A minibinder against a small secreted protein from Sordariomycetes

The starting design is a helical minibinder of 76 residues, modelled against a small secreted protein from Sordariomycetes fungi.

Target sequence: MVYLTSYSGICLAALLITAQAQEHLNITALTGRDNISVLECWQFVNPFIMLTTPGRIGTQSLQLPSPANASYDIIPSHFDGVLHNAPRRQFVWWISGQVHFTLPNATDEAWIYGGKNGLIFAEDTADVSEWGHGTAFPSDEETVALTMPTVDGVVPEHTVLHNGACGPQELSD

Starting binder sequence: DDIAEIRRLIARVQGLDAASEEYERLFYEAMRLQMRVARSNKRFGEELDASERARIKEVFDRFVAANPDFAPAFNF

Computed backbone of the complex, before any changes:
């Protein structure tokens, strides 16, 4: 009797896995640990919500902490960012181009490419990180970012999936 | 050593116009050397006293203030 092993369990498990593939947003974060900047991969606790309003059915939405004092930044090709801290707790969305984040301990790094996976959170402010992080811009074109500090420095509620930047397994295609 | 060189560069830079090409050149030389030392020495912050760290920050802040074309690139 191979009926129970071949079809029902495998199909249901496969469908459930596929249905939940993009339930939560994952982003790379820069933060402070033991007074030095580190990278983490964050998963937001609040999931995407499927909108059901007429005209919006099928849209997924995630409410982020409210931004303040946002800026649209255009960084020249090959700019050397040296070491510096995030000036405030903030989202940074890398819209186009690329940025190479390096750390003073030299044990970790992140490559962030512009586009839908270009959103990060940076909170390695001077009160929690002695030296901050490094940035390099090796693209031959300008790199563009939208920087969005959060009102009152609110940090989005998250779990840490692992140390180090998010990889392809956490990011959307 | 590299820390002594950072001290010399920062002292020279403090005497220069923050908008000058010489300030920029020496500033970047000092900051790149600082990054190399930090990566090679996990105790880097402990080898500079509080007044030295404040001086480095002042030099950085003066550069950003005097060179607004550079300032957005440090906004993260």
């Amino acid at each position: 009797m191979v009926y129970l092993t071949s079809y029902s369990g495998i199909c249901l498990a496969a469908l459930l896995i596929t249905a939940q593939a993009q339930e939560h947003l994952n982003i790379t974060a820069l933060t402070g640990r033991d007074n030095i900047s580190v990278l983490e991969c964050w998963q937001f606790v609040n999931p995407f919500i499927m909108l059901t309003t007429p005209g919006r059915i099928g849209t997924q939405s995630l409410q982020l902490p409210s931004p303040a004092n946002a800026s649209y930044d255009i960084i020249p090709s090959h700019f050397d960012g040296v070491l510096h801290n995030a000036p405030r707790r903030q989202f940074v969305w890398w819209i186009s181009g690329q940025v190479h984040f390096t750390l003073p301990n030299a044990t970790d790094e992140a490559w962030i490419y512009g586009g839908k996976n270009g959103l990060i959170f940076a909170e390695d402010t001077a009160d929690v990180s002695e030296w901050g992080h490094g940035t390099a811009f090796p693209s031959d074109e300008e790199t563009v970012a939208l920087t969005m500090p959060t009102v009152d420095g609110v940090v989005p509620e998250h779990t840490v999936l692992h140390n180090g930047a998010c990889g392809p397994q956490e990011l959307s295609d | 050593d590299d820390i002594a060189e950072i001290r010399r560069l920062i002292a020279r830079v403090q005497g220069l116009d923050a908008a000058s090409e010489e300030y920029e050149r020496l500033f970047y030389e000092a900051m790149r050397l600082q990054m190399r030392v930090a990566r090679s020495n996990k105790r880097f912050g402990e080898e500079l006293d509080a007044s030295e760290r404040a001086r480095i920050k002042e030099v950085f802040d003066r550069f950003v203030a005097a060179n607004p074309d550079f300032a957005p690139a440090f906004n993260f």

Binder helix 2 runs across target D80, V82, L83 and the stretch around P104. Helix 3 and the loop before it meet target E130 and W131, while helix 4 lies against target F79. The binder's last residue, F76, reaches strand residues that include target I75, V92 and W94. Nothing here is measured in a laboratory: every structure and every outcome is a computational prediction.

Mutant 1. The mutation is F to I at binder position 44, a loop residue resting on target W131. The calculation is essentially indifferent, so the starting design remains the current lead. I44 still touches W131, although binder R53 no longer does. An aromatic ring seems unnecessary at position 44.

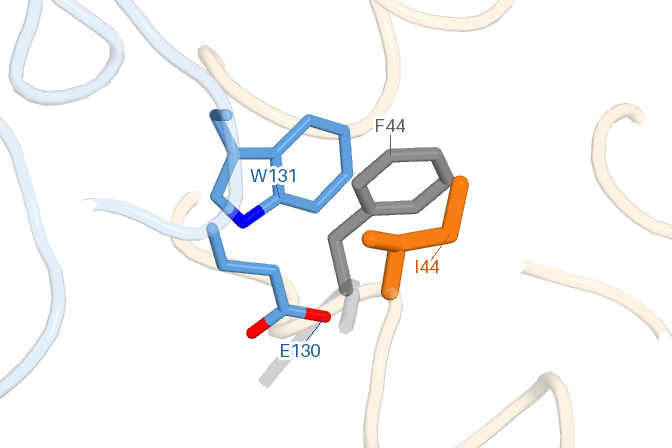
F to I at position 44 near target E130 and W131, with the old side chain gray, the new one orange and target residues blue. Each close-up shows one of several predicted models, with close polar atoms joined by dashes; the text counts only contacts that most of the models share.

Mutant 2. L to I at position 48 comes with R to W at position 53. Both original residues touch target W131, and R53, on helix 3, also forms a salt bridge with target E130. Predicted affinity falls, and neither mutation is kept. The binder can no longer be placed reliably. Losing the charge pair is a plausible cause, but the two effects cannot be separated.

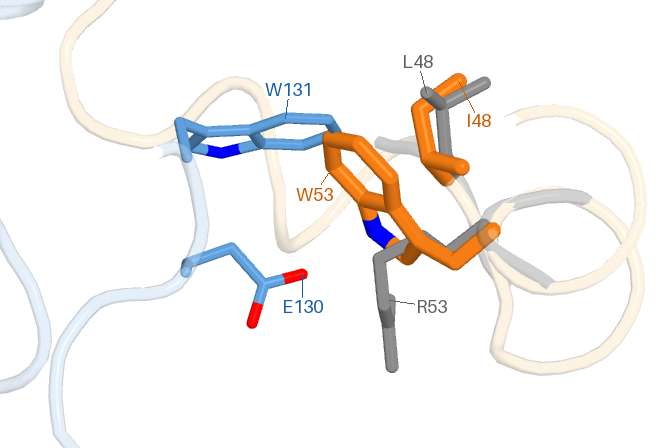
R to W at position 53 and L to I at position 48, overlaid on the earlier pose beside target E130 and W131.

Mutant 3. A to L at position 38 enlarges a helix 2 residue that contacts target P104. Predicted affinity rises, making this the current lead. L38 reaches both P104 and W131, probably filling hydrophobic space between two target loops. Elsewhere, binder K57 gains a salt bridge to E130 and contact with W131, while binder L48 leaves W131 and binder N75 loses its hydrogen bond to target D73.

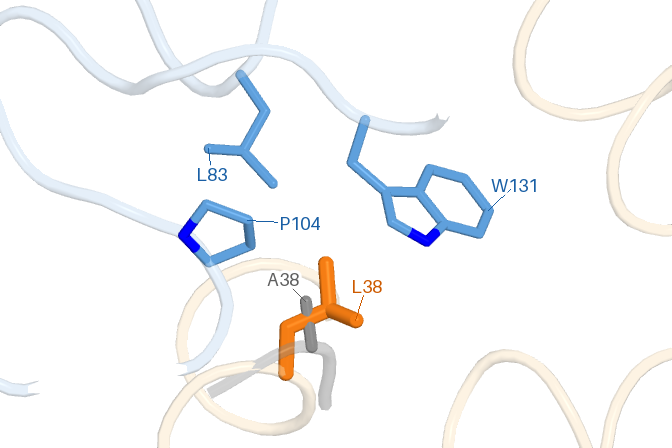
A to L at position 38, with target L83, P104 and W131.

Mutant 4. Y to S at position 28 is paired with K to L at position 42. Y28, on helix 2, lies against target D80 and V82 and hydrogen-bonds to the D80 backbone; loop residue K42 only grazes target N105. The calculation strongly disfavors the pair, which is dropped. No dependable binding arrangement emerges. Serine is probably too short to replace tyrosine's contacts, though position 42 may also contribute.

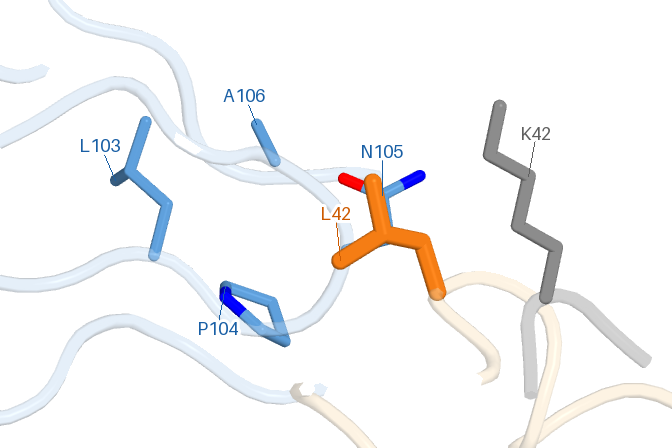
K to L at position 42, superimposed on the earlier pose near target L103, P104, N105 and A106.

Mutant 5. The mutations are A to N at position 73 and F to G at position 76. A73, on helix 4, touches target F79. F76 nestles among target D73, I75, V92, W94 and A145, and its backbone hydrogen-bonds to target H133. Predicted affinity falls steeply, leaving the current lead in place. The modelled placement is uncertain. Glycine would leave a largely hydrophobic site empty, and asparagine would put a polar group beside F79; either could be costly.

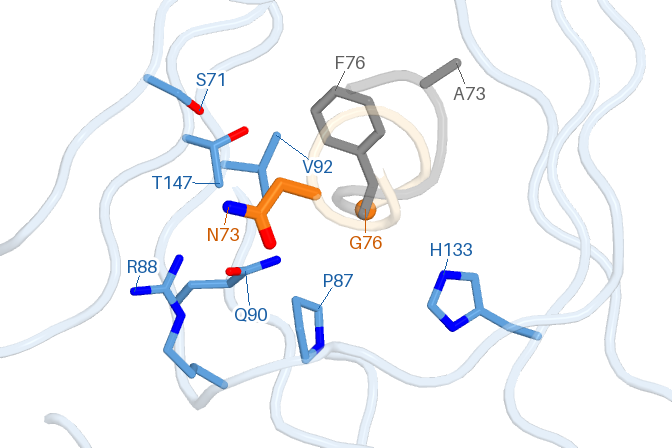
F to G at position 76 and A to N at position 73, with target residues including Q90, V92 and H133.

Mutant 6. K to S at position 42 accompanies F to L at position 60. K42 has only its glancing contact with target N105, whereas F60, on helix 3, sits against target H84. This mutant is heavily disfavored by the calculation and is set aside. Its contacts cannot be read with confidence. Leucine may fit the histidine less well than a flat ring does, but neither mutation is tested alone.

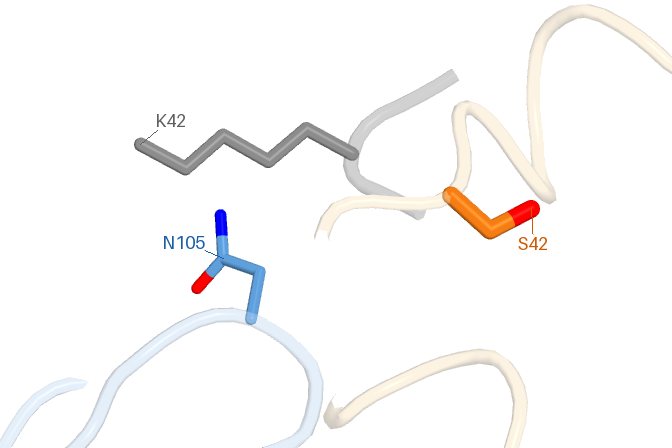
K to S at position 42, laid onto the earlier pose beside target N105.

Mutant 7. R to Q at position 39 is combined with F to W at position 74. R39, on helix 2, touches and hydrogen-bonds to target T102. F74, on helix 4, fits among target F79, G81 and H84. There is a large fall in predicted affinity, and the current lead stands. The binder's position is left unresolved. Tryptophan might crowd its site, or the shorter glutamine might fail to reach T102.

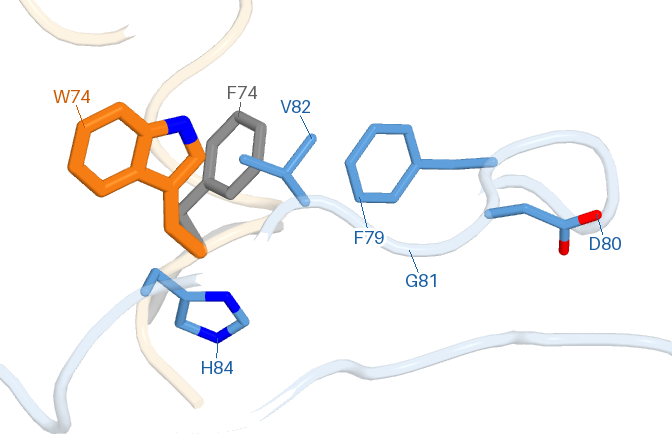
F to W at position 74, with target F79, D80, G81, V82 and H84.

Mutant 8. F to L at position 76 changes the terminal residue that contacts target D73, I75, V92, W94 and A145. Predicted affinity falls sharply, so the current lead keeps phenylalanine. The prediction gives no trustworthy arrangement. With the rest of the binder as it stands, the smaller side chain may anchor the terminus less well.

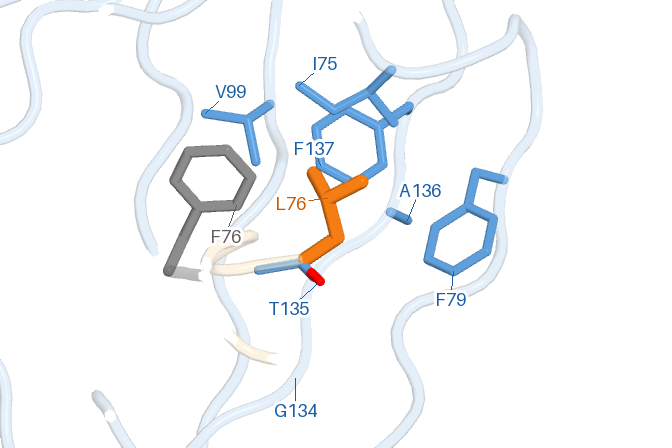
F to L at position 76, overlaid on the earlier pose near target residues including I75, F79 and F137.

Mutant 9. P to D at position 72 alters a helix 4 residue that just brushes target D73. The calculation disfavors it by a wide margin, and it is discarded. No clear placement is found. Aspartate may be repelled by D73, or proline's rigid backbone may help shape this end of the binder.

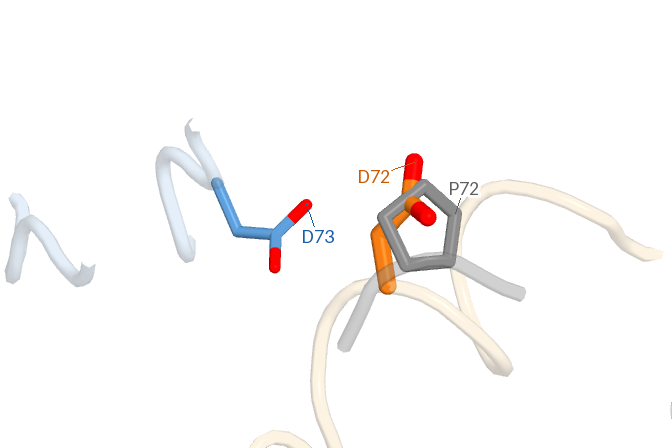
P to D at position 72, superimposed on the earlier pose beside target D73.

Mutant 10. Y to L at position 28 comes with P to A at position 72. Y28 contacts target D80 and V82 and hydrogen-bonds to the D80 backbone, while P72 skims target D73. Predicted affinity falls far below that of the current lead, which is retained. The docking is again uncertain. Leucine cannot supply tyrosine's hydrogen bond, and alanine lacks proline's rigidity. Either loss would fit the earlier results at these positions.

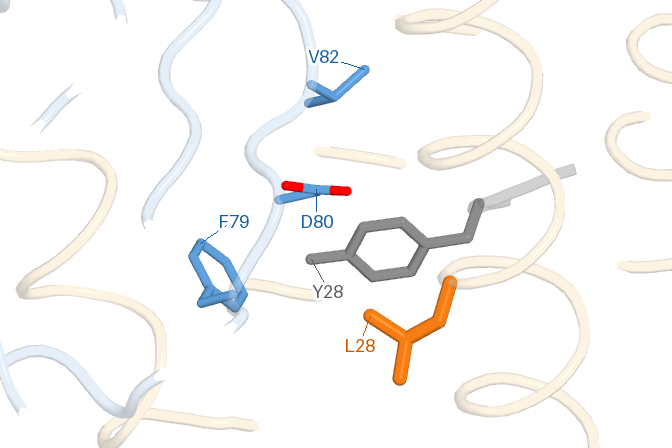
Y to L at position 28, with target F79, D80 and V82.

Mutant 11. F to K at position 70 joins F to L at position 76. F70, on helix 4, rests on target F79, and F76 occupies the site around target I75, V92 and W94. The calculation favors this pair, and it becomes the current lead. K70 still touches F79, and L76 keeps the old contacts except target D73. Binder F74 gains a backbone hydrogen bond to target H84, and binder F60 and N75 reach target V82 and P87, respectively. Binder R39 loses its packing against T102, and K57 its salt bridge and W131 contact. Only K70 distinguishes this from mutant 8, so it appears to make L76 acceptable, although the contacts do not explain how.

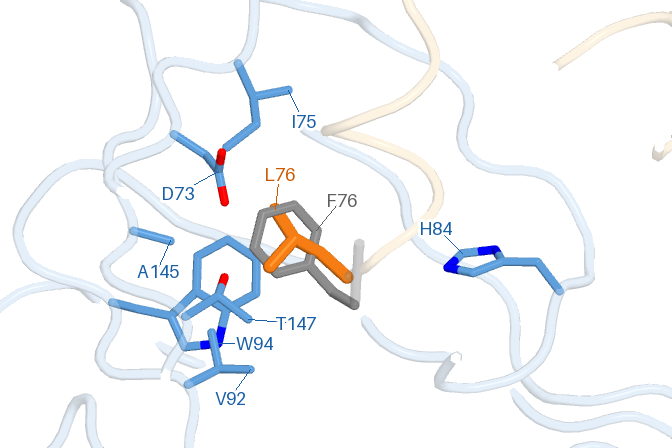
F to L at position 76, with target residues including I75, V92, W94 and A145.

Mutant 12. Q to M at position 34, on helix 2, is paired with F to M at loop position 44. Both original residues touch target W131. Predicted affinity rises, and both mutations pass into the current lead. M34 lies against W131, while M44 makes no persistent target contact. Binder I56 and K57 now meet W131 too, and K57 regains its salt bridge to target E130. The tryptophan may be better enclosed, but the credit belongs to the pair.

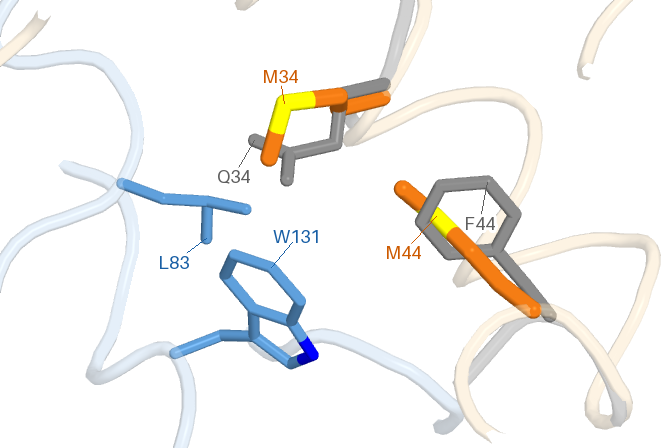
Q to M at position 34 and F to M at position 44, with target L83 and W131.

Mutant 13. A to E at position 50 adds a charge at a helix 3 site with no lasting target contact. Predicted affinity is about level, and the mutation is not carried forward. E50 also stays clear of the target, which probably explains the tolerance, although binder K57 loses its packing against target E130.

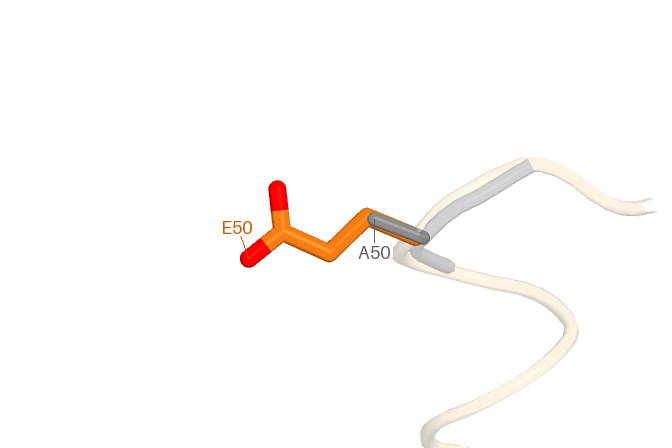
A to E at position 50, with no target residue near enough to draw.

Mutant 14. L to A at position 38 restores the starting residue. L38 spans target P104 and W131, and its backbone hydrogen-bonds to that of target N105. The reversal is strongly disfavored by the calculation, so leucine stays. A38 touches only P104. Binder R39 loses hydrogen bonds to the backbone of target L103 and A106, and binder K57 loses packing against E130, while binder M44 picks up W131. Together with mutant 3, this suggests that leucine's reach steadies the surrounding interface.

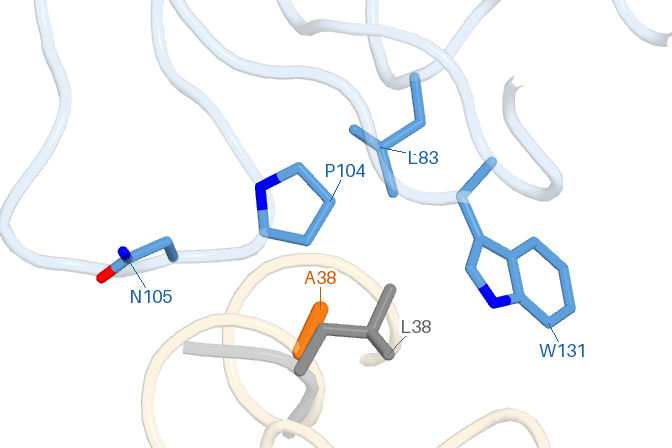
L to A at position 38, with target L83, P104, N105 and W131.

Mutant 15. R to M at position 53 is combined with A to R at position 73. R53 forms a salt bridge with target E130 and leans on W131; A73 sits against target I75 and F79. Predicted affinity falls a long way, and the current lead is unchanged. The binder has no reliable placement. Methionine cannot form the salt bridge, and arginine may be too bulky for alanine's site, but their shares of the loss are unknown.

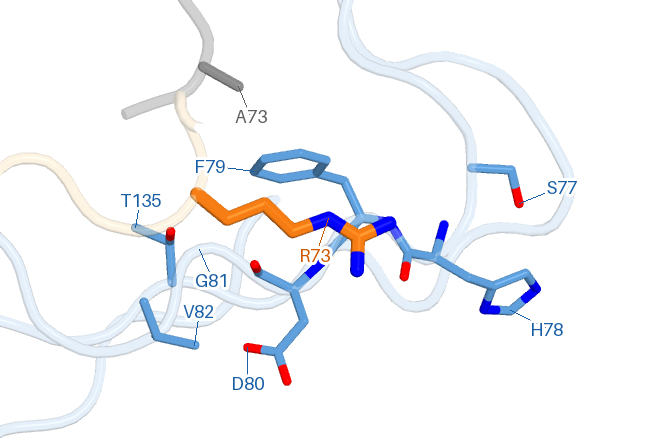
A to R at position 73, laid onto the earlier pose near target residues including S77, H78 and F79.

The best design overall is mutant 12, which carries Q to M at position 34, A to L at 38, F to M at 44, F to K at 70 and F to L at 76. The calculation favors it far above the start and predicts its interface with confidence.

Final binder sequence: DDIAEIRRLIARVQGLDAASEEYERLFYEAMRLMMRVLRSNKRMGEELDASERARIKEVFDRFVAANPDKAPAFNL

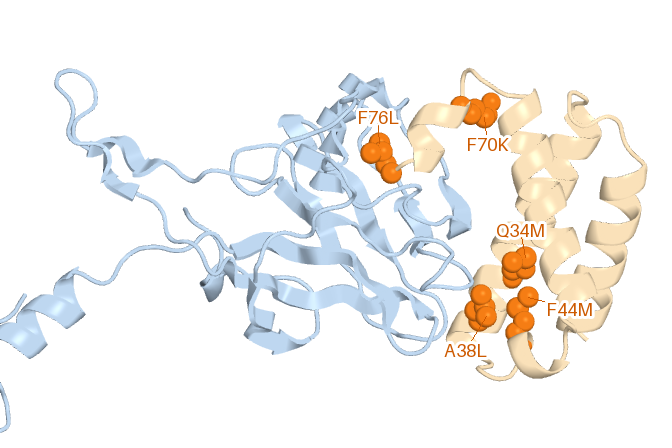
The whole final complex, with the target pale blue, the binder pale orange and side chains that differ from the start as orange spheres.

Against this target, the predictions favor hydrophobic cover for W131. The clearest evidence is for leucine at binder position 38, which bridges W131 and P104. Binder M34 and I56 add to that cover, and positive residues at 53 and 57 pair with target E130. Around target F79 to H84, the favored design keeps aromatic residues at binder positions 28, 60 and 74, a small one at 73 and proline at 72, while binder R39 holds the target loop near P104. Apart from the proline, these are tested only in paired mutations, so their individual importance is inferred.

The site lined by target I75, V92 and W94 appears to want a sizeable hydrophobic residue at binder position 76, with leucine favored only alongside K70. Positions 44 and 50 tolerate the changes tried. The predictions argue against alanine at 38, aspartate at 72 and leucine at 76 on its own, and more tentatively against removing the tyrosine at 28 or the charge at 53.